The target is an IPT/TIG domain-containing protein from Gemmatimonadota.

Target sequence: MRRLGVLLLIGVLGACSDEGPVAGAGTLTATLTSPAGAEGAAVLTLFGDGLGAITAVGETEVHARTGDSSTRVVLVHPTGGSLSFAVAVADTTSPPTWVLEDVAGPDDVLRGDLSGYGVEFAR

Starting antibody Fv, numbered sequentially along each chain: VH: EVQLVESGPSLVKPSQTLSLTCSVTGDSPNKRPWNWIRKFPGNKLEFMGYILFSGDAVYKPSLKSRISITRDTSKNQYFLQLNSVTAEDTATYYCARADFFFEFFMPYLGYWGQGTSVTVSS VL: DIQMTQTTSSLSASLGDGITISCRASQDIDNDVNWYQQKPDGTVKLLIYYSYNLQSGVPSRFSGSGSGTDYSLTISNLEQEDIATYFCQQDLDYVSTFGGGTKLEIK

Backbone model:
């Protein structure tokens, strides 16, 4: 029996799920994954259609400049820590692609090797 | 002083691969994007792509299927390969180092090589 | 792509004059414009970054200005060494683009 108990089989139904990701517009939280755990700053470029507002998360300061086909995002942590930001997207199941341009540690020294670095997106 | 010198063949036949080298002296190469720019006859400049210290490369979309930018950090050299060339690829090729205005992380090409002229012709 | 337009392809001026070279972007680029000088021998150097910042070693008779879509390079007190072609560039988008250049001649 369907949850609503209606009759019938006529096929114009708007079913909703209480669980799982929802396709469509929304906000994703992006977090830098770092082998060192804490960083002072990062620069990345986001690619993708329909990118919207980029906003601060936690203690991370965020600056973004949007071009025709990309958005450059600068993240700064005032004392060193986890670097995160929020981004509005057209489809939360399709996160933007990205390039990590640079990372500086809490001492403001650029990391020489970015092996093991990445960006994870979550709702 | 930073110096960049492009080298490679001055003549390449259609359908072949153009291979160029940028040799860098007088700088620590480790933390700067290295760009390839070309100037066509008629003075049109075109950004081609850049490589990061990480080894990641970013390419102009119209070239992406034919271009490869790589590096050898032990020799302080950066390489451009452009596959399947045609006469439309005839240009002067430059390598350039991007620097940043840190307040806004605005890139600019602070140092350029002298350029190397490449003709694609049968 | 963001298009950069230099409608004047060539300028003539006399030693000691001032000139202004204009550049227009196809959209607001918020001062993300750089200016380059290409000498007749083909060498290129940066003059101005982020609309108005003078690169180290560039004479103070060069200056930049503008906002939004409209930007300018001004050269005062022209000298013989200023014979060159001048290019604007936007770097707001990762696909950077250049103006068509303005060739300066001294008459």
């Amino acid at each position: 029996m369907r949850r609503l108990g209606v009759l019938l089989l006529i096929g114009v139904l708007g079913a909703c799920s209480d669980e799982g990701p929802v396709a469509g517009a929304g906000t994703l939280t992006a977090t830098l994954t770092s082998p060192a755990g804490a960083e002072g700053a990062a620069v990345l470029t986001l690619f993708g259609d329909g990118l919207g507002a980029i906003t601060a998360v936690g203690e991370t300061e965020v600056h973004a400049r949007t071009g025709d086909s990309s958005t450059r995002v600068v993240l700064v942590h005032p004392t060193g820590g986890s670097l995160s930001f929020a981004v509005a997207v057209a489809d939360t199941t399709s996160p933007p692609t990205w390039v990590l341009e640079d990372v500086a540690g809490p001492d403001d020294v650029l990391r020489g090797d970015l092996s093991g670095y990445g960006v994870e997106f979550a709702r | 002083e930073v110096q960049l010198v492009e080298s490679g063949p001055s003549l390449v036949k259609p359908s072949q691969t153009l291979s160029l080298t940028c040799s860098v002296t007088g700088d620590s190469p480790n933390k700067r994007p290295w760009n390839w720019i070309r100037k066509f006859p008629g003075n049109k400049l075109e950004f081609m792509g850049y490589i990061l210290f990480s080894g990641d490369a970013v390419y102009k979309p119209s070239l992406k299927s034919r271009i490869s930018i790589t590096r050898d950090t032990s020799k302080n050299q950066y390489f451009l390969q452009l596959n399947s060339v045609t006469a439309e690829d005839t240009a002067t090729y430059y390598c350039a180092r991007a620097d940043f205005f840190f307040e806004f992380f605005m890139p600019y090409l602070g140092y350029w090589g002298q350029g190397t002229s490449v003709t694609v012709s049968s | 792509d963001i298009q950069m337009t230099q409608t004047t392809s060539s300028l003539s001026a006399s030693l000691g004059d001032g000139i202004t070279i204009s550049c227009r972007a196809s959209q607001d680029i918020d001062n993300d414009v750089n200016w380059y000088q290409q000498k007749p021998d083909g060498t290129v150097k940066l003059l101005i970054y982020y609309s108005y910042n003078l690169q180290s070693g560039v004479p103070s008779r060069f200056s930049g200005s503008g906002s939004g879509t409209d930007y300018s390079l001004t050269i005062s007190n022209l000298e013989q060494e200023d014979i060159a072609t001048y290019f604007c560039q936007q770097d707001l988008d990762y696909v950077s683009t250049f103006g068509g250049g303005t060739k300066l001649e001294i008459k």

All structures and binding outcomes here come from a structure prediction model, and none has been measured in an experiment.

## Variant 1: heavy-chain 53 and 56

With arginine in place of heavy-chain Phe53 and glutamine in place of heavy-chain Asp56, both in CDR-H2, predicted binding is improved over the starting design.

Phe53 only grazes the target's Gly112. Arginine forms a salt bridge with target Asp102, hydrogen-bonds to the Arg111 backbone and lies against Leu114. Asp56 has no lasting contact, whereas glutamine rests on target Val99 and hydrogen-bonds to the Leu100 backbone. Adding a positive charge and removing a negative one probably suits this acidic stretch, though either replacement could account for the gain. This variant becomes the reference, the design on which later replacements are made and judged.

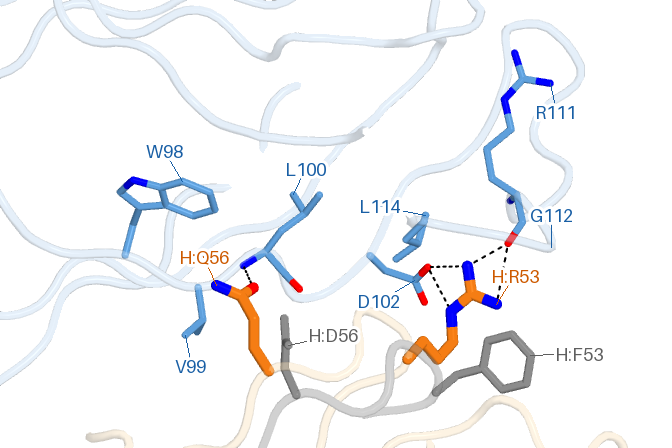
Arginine at heavy-chain 53 and glutamine at 56, with old side chains in gray, new ones in orange and target residues, including Val99, Asp102 and Leu114, in blue. Here and below, any dashes link polar atoms that lie close in one sampled model; the text goes by what most predictions agree on, which may be fewer bonds.

## Variant 2: heavy-chain 54, 102 and 104

The heavy chain takes asparagine in place of Ser54, tryptophan in place of Phe102 and glutamate in place of Phe104. Predicted binding is improved, and all three carry forward.

In CDR-H3, tryptophan reaches target Val43 and Leu110, where phenylalanine makes no stable contact. Position 54 still touches target Leu114, and position 104 still only brushes Arg65. Heavy-chain Phe105 trades target Val43 and Glu101 for His63, Val74 and a backbone hydrogen bond to Arg72. The larger ring covering hydrophobic surface is a plausible explanation, but it is not tested alone.

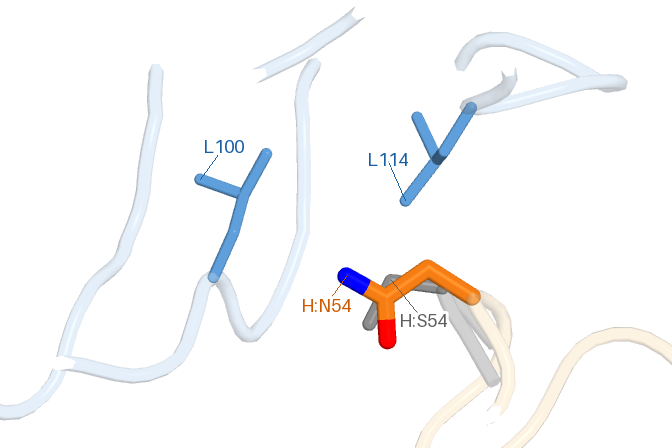
Asparagine in place of heavy-chain Ser54, with target Leu100 and Leu114.

## Variant 3: heavy-chain 58 and 105, light-chain 29

Tryptophan in place of heavy-chain Val58, leucine in place of heavy-chain Phe105 and alanine in place of light-chain Ile29 leave predicted binding greatly reduced.

In the reference, Val58 sits against target Phe47 and Val99, Phe105 against His63 and Val74, and Ile29 at the fringe of Arg65. The model cannot place the variant on the target with confidence, so its contacts cannot be read. Crowding at 58 or loss of the ring at 105 may contribute. The reference stands.

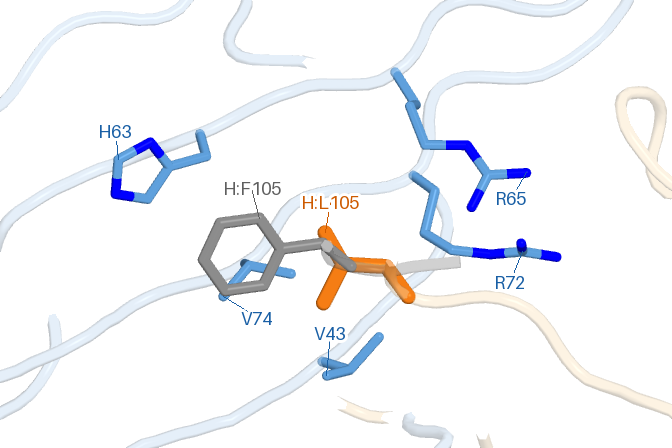
Leucine in place of heavy-chain Phe105, with target His63, Arg72 and Val74.

## Variant 4: heavy-chain 105, light-chain 93

This variant has serine in place of heavy-chain Phe105 and leucine in place of light-chain Asp93. Predicted binding is sharply reduced, and neither is kept.

Asp93, in CDR-L3, hydrogen-bonds to the backbone of target Asp68, Ser69 and Ser70 and to both serine side chains. Leucine's side chain cannot accept hydrogen bonds, and it retains only a contact with Gly67. Light-chain Asp1 and Ile2 also let go of target Asp68. Serine at 105 keeps target Val74 but loses His63 and the bond to Arg72. Both sites lose contacts, so the cost may be shared.

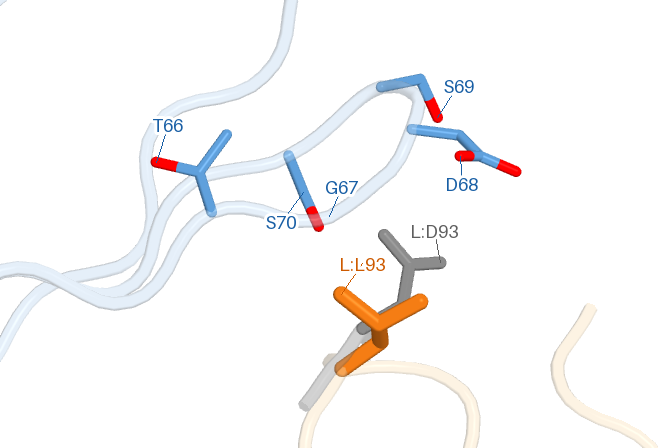
Leucine in place of light-chain Asp93, with the target segment from Thr66 to Ser70.

## Variant 5: heavy-chain 54 and 58, light-chain 30

Here methionine stands in place of heavy-chain Asn54, tyrosine in place of heavy-chain Val58 and alanine in place of light-chain Asp30. The result is reduced predicted binding.

Methionine adds target Asp113 to the existing Leu114 contact. Tyrosine keeps target Val99 but loses Phe47, and nearby heavy-chain Gln56 loses its hold on Val99 and Leu100, suggesting that the ring fits poorly. Alanine preserves the backbone hydrogen bond to target Arg65 but cannot form the salt bridge. The reference stays.

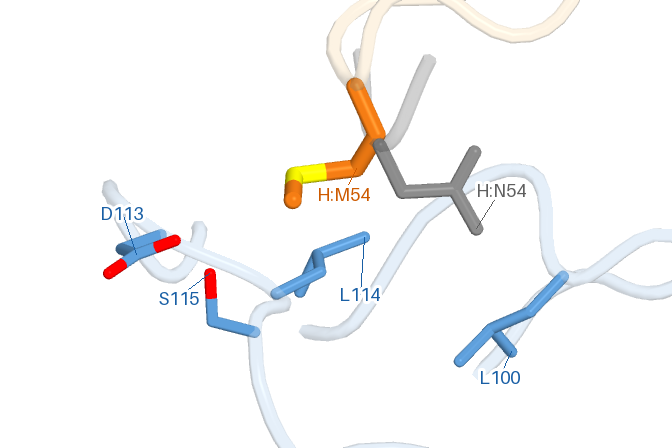
Methionine in place of heavy-chain Asn54, with target Asp113 and Leu114.

## Variant 6: heavy-chain 33

Isoleucine in place of heavy-chain Pro33, in CDR-H1, gives improved predicted binding and a new reference.

Proline has no persistent contact, while isoleucine reaches target Glu101, probably covering the nonpolar part of its side chain. As the only replacement, it earns the credit. The gain comes even though heavy-chain Tyr50 and Gln56 lose hydrogen bonds to target Glu101 and Leu100, and Asn54 slips off Leu114.

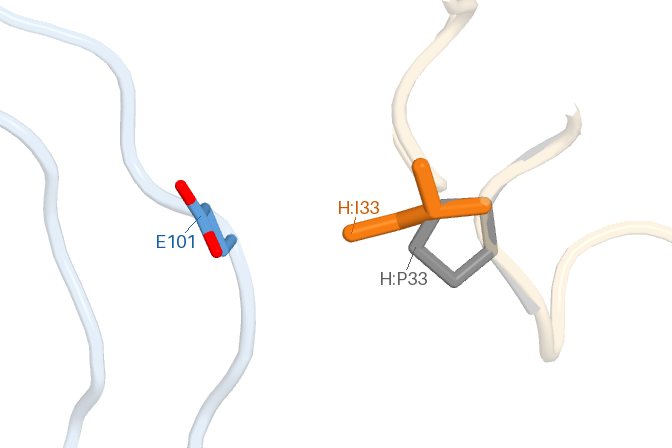
Isoleucine in place of heavy-chain Pro33, with target Glu101.

## Variant 7: heavy-chain 106, light-chain 30 and 32

The replacements are aspartate in place of heavy-chain Met106, tyrosine in place of light-chain Asp30 and glutamate in place of light-chain Asp32. Predicted binding is essentially unchanged, so the reference is retained.

Position 106 only skims target Arg72 with either residue. Tyrosine gives up Asp30's salt bridge and backbone hydrogen bond to target Arg65. Glutamate at 32 keeps the salt bridges to both arginines and adds packing against Arg65. The acid at 30 thus seems dispensable in this setting, perhaps because the other replacements compensate.

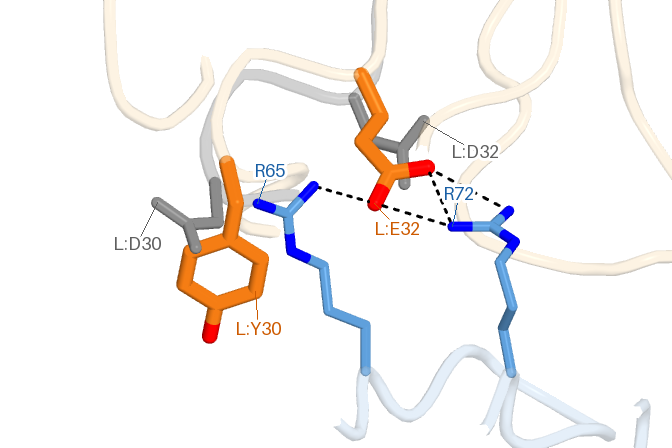
Glutamate at light-chain 32 and tyrosine at 30, with target Arg65 and Arg72.

## Variant 8: heavy-chain 58, light-chain 94

With alanine in place of heavy-chain Val58 and histidine in place of light-chain Tyr94, predicted binding is reduced, and both are dropped.

Both original residues lean on target Phe47. Alanine hardly reaches it or Val99. Histidine keeps target Phe47 and Ser70 but loses Ser69, and light-chain Asp32 loses its salt bridge to target Arg72. Two smaller side chains likely leave this patch less well filled.

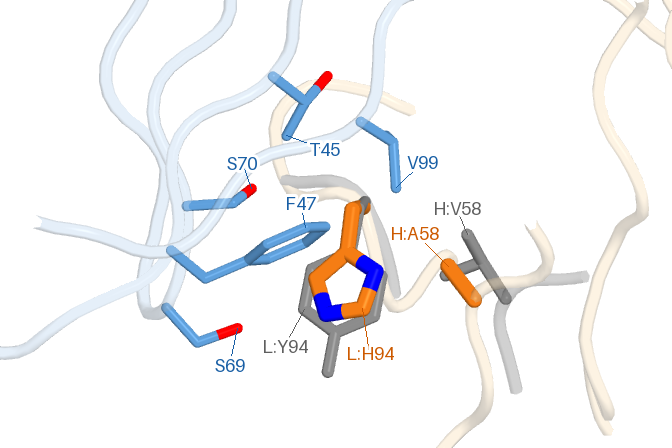
Histidine at light-chain 94 and alanine at heavy-chain 58, with target Phe47, Ser70 and Val99.

## Variant 9: heavy-chain 100, light-chain 29 and 32

Glutamate goes in place of heavy-chain Phe100, valine in place of light-chain Ile29 and tyrosine in place of light-chain Asp32. Predicted binding is strongly reduced, and the reference holds.

Phe100 lies against target Val43 and Arg72. Glutamate gains a salt bridge to Arg72 but abandons Val43 and sits near the like-charged target Glu101. Neighboring heavy-chain Trp102, Phe105 and Pro107 also shed contacts. Tyrosine at 32 hydrogen-bonds to and rests on target Arg65, but both salt bridges are gone. Valine loses only a marginal touch on Arg65, so the other two are likelier causes.

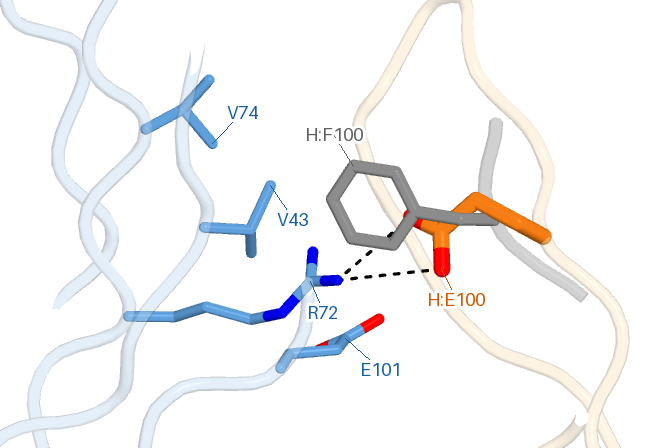
Glutamate in place of heavy-chain Phe100, with target Val43, Arg72 and Glu101.

## Variant 10: heavy-chain 100 and 105, light-chain 94

Leucine in place of heavy-chain Phe100, tyrosine in place of heavy-chain Phe105 and arginine in place of light-chain Tyr94 lead to reduced predicted binding. None is adopted.

Leucine, though hydrophobic, finds no steady partner. Tyrosine at 105 moves from target His63 and Val74 to Val43 and Glu101. Arginine leaves target Phe47 for Thr45 and a salt bridge with Glu101, while heavy-chain Ile33 loses its contact with that glutamate. The new charge pair apparently does not repay the lost packing.

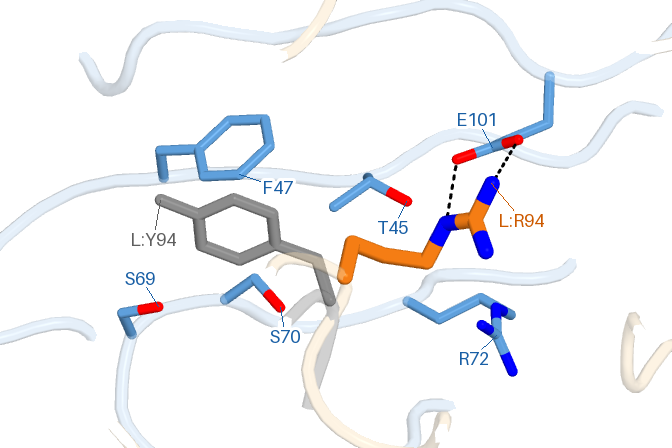
Arginine in place of light-chain Tyr94, with target Thr45, Phe47 and Glu101.

## Variant 11: heavy-chain 100

With only glutamine in place of heavy-chain Phe100, predicted binding is reduced, and phenylalanine stays.

Glutamine hydrogen-bonds to target Arg72 but no longer packs against it or Val43. Light-chain Asp32 and Asp91 also lose their bonds to Arg72. The flat ring may hold this arginine in position for its other partners, a role that glutamate, leucine and glutamine seem unable to fill.

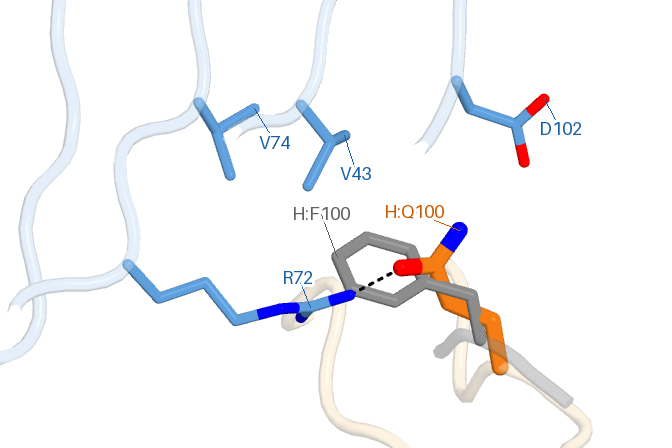
Glutamine in place of heavy-chain Phe100, with target Val43 and Arg72.

## Variant 12: light-chain 94

Leucine in place of light-chain Tyr94 leaves predicted binding greatly reduced, and it is set aside.

Leucine keeps target Phe47 and the backbone hydrogen bond to Ser70, but no longer packs against Ser69 or Ser70. Heavy-chain Val58 loses target Phe47, and light-chain Asp32 its bridge to Arg72. Hydrophobicity alone appears insufficient, and tyrosine's length and shape probably matter.

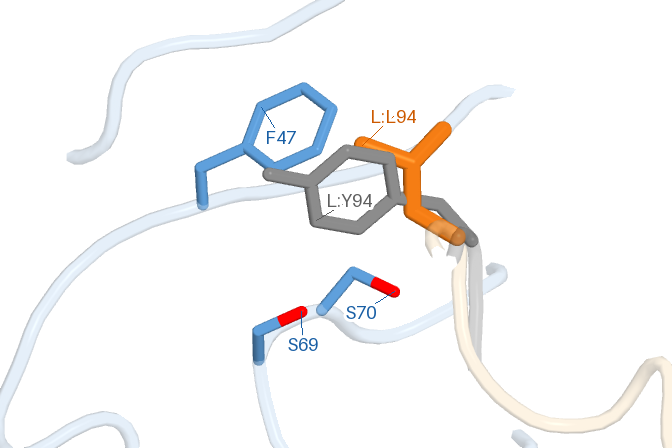
Leucine in place of light-chain Tyr94, with target Phe47, Ser69 and Ser70.

## Variant 13: light-chain 94

Valine in place of light-chain Tyr94 gives reduced predicted binding, and the reference is kept.

Valine touches target Phe47 and Ser70 and retains the backbone bond, but misses Ser69. Light-chain Asp32 again loses target Arg72, and Leu92 loses Arg65. Keeping the Ser70 packing may be why valine costs less than leucine. None of the four alternatives spans the patch from Phe47 to Ser69 as tyrosine does.

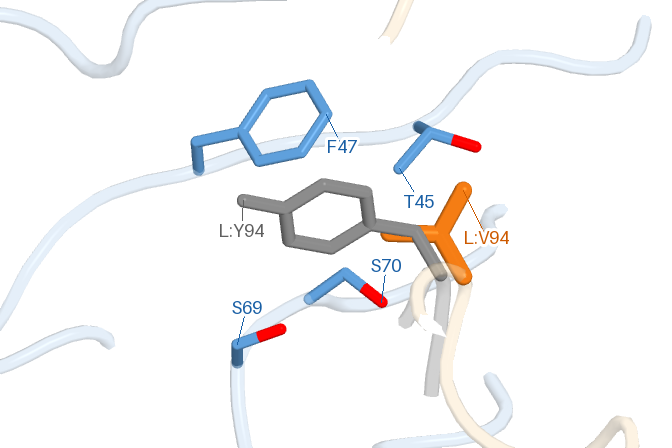
Valine in place of light-chain Tyr94, with target Phe47, Ser69 and Ser70.

## Variant 14: heavy-chain 52 and 107, light-chain 91

This variant carries alanine in place of heavy-chain Leu52, phenylalanine in place of heavy-chain Pro107 and threonine in place of light-chain Asp91. Predicted binding is improved, and all three are kept.

Alanine gives up most of leucine's packing on target Val99 and Glu101. Phenylalanine keeps proline's contact with target Arg72 and extends to Glu101, which heavy-chain Tyr50 now both hydrogen-bonds to and packs against. Threonine preserves the bond to Arg72, which uses the backbone at 91. The smaller residue at 52 may make room for the rings around Glu101, but the three effects cannot be separated.

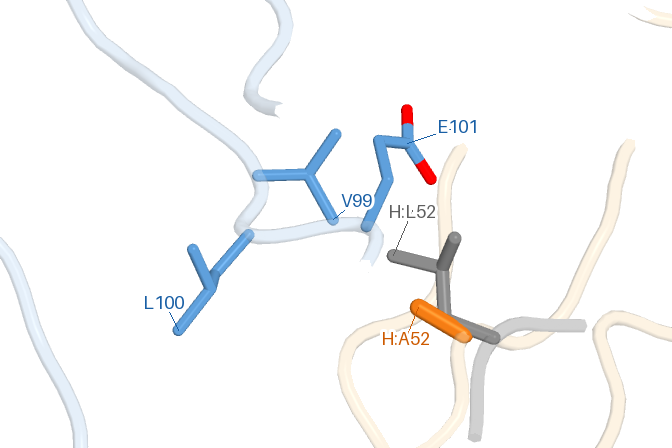
Alanine in place of heavy-chain Leu52, with target Val99, Leu100 and Glu101.

## What the predictions favor

Variant 14, which combines the replacements of variants 1, 2, 6 and 14, is the best overall. Its predicted binding is greatly improved over the start, and its interface is modelled with confidence.

Final sequence: VH: EVQLVESGPSLVKPSQTLSLTCSVTGDSPNKRIWNWIRKFPGNKLEFMGYIARNGQAVYKPSLKSRISITRDTSKNQYFLQLNSVTAEDTATYYCARADFFWEEFMFYLGYWGQGTSVTVSS VL: DIQMTQTTSSLSASLGDGITISCRASQDIDNDVNWYQQKPDGTVKLLIYYSYNLQSGVPSRFSGSGSGTDYSLTISNLEQEDIATYFCQQTLDYVSTFGGGTKLEIK

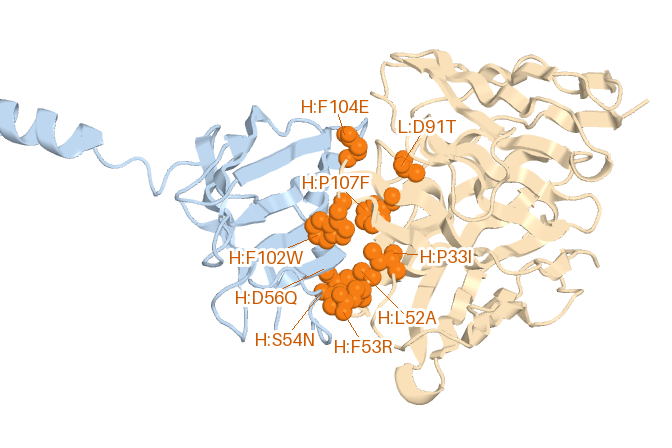
The final complex, with the target in pale blue, the binder in pale orange and side chains that differ from the start as orange spheres.

The predictions favor aromatic side chains in CDR-H3: heavy-chain Phe100, Trp102, Phe105 and Phe107 together cover target Val43, His63, Arg72, Val74, Glu101 and Leu110. Heavy-chain Ile33 and Tyr50 also enclose Glu101. Heavy-chain Arg53 pairs with target Asp102, Gln56 bonds to the backbone around Val99, and a mid-sized hydrophobic residue, valine, suits position 58 beside Phe47.

On the light chain, they favor an acid at 32 for target Arg65 and Arg72, aspartate at 93 for the Asp68 to Ser70 turn, and tyrosine at 94. Single replacements support Ile33, Phe100 and Tyr94 directly, while the other preferences rest on contacts and combined changes.

The predictions argue against trading the rings at heavy-chain 100 or light-chain 94 for smaller or charged residues, even when a new hydrogen bond or salt bridge appears. Less directly, they also disfavor replacing heavy-chain Phe105, making heavy-chain 58 much larger or smaller, and removing the acids at light-chain 32 and 93.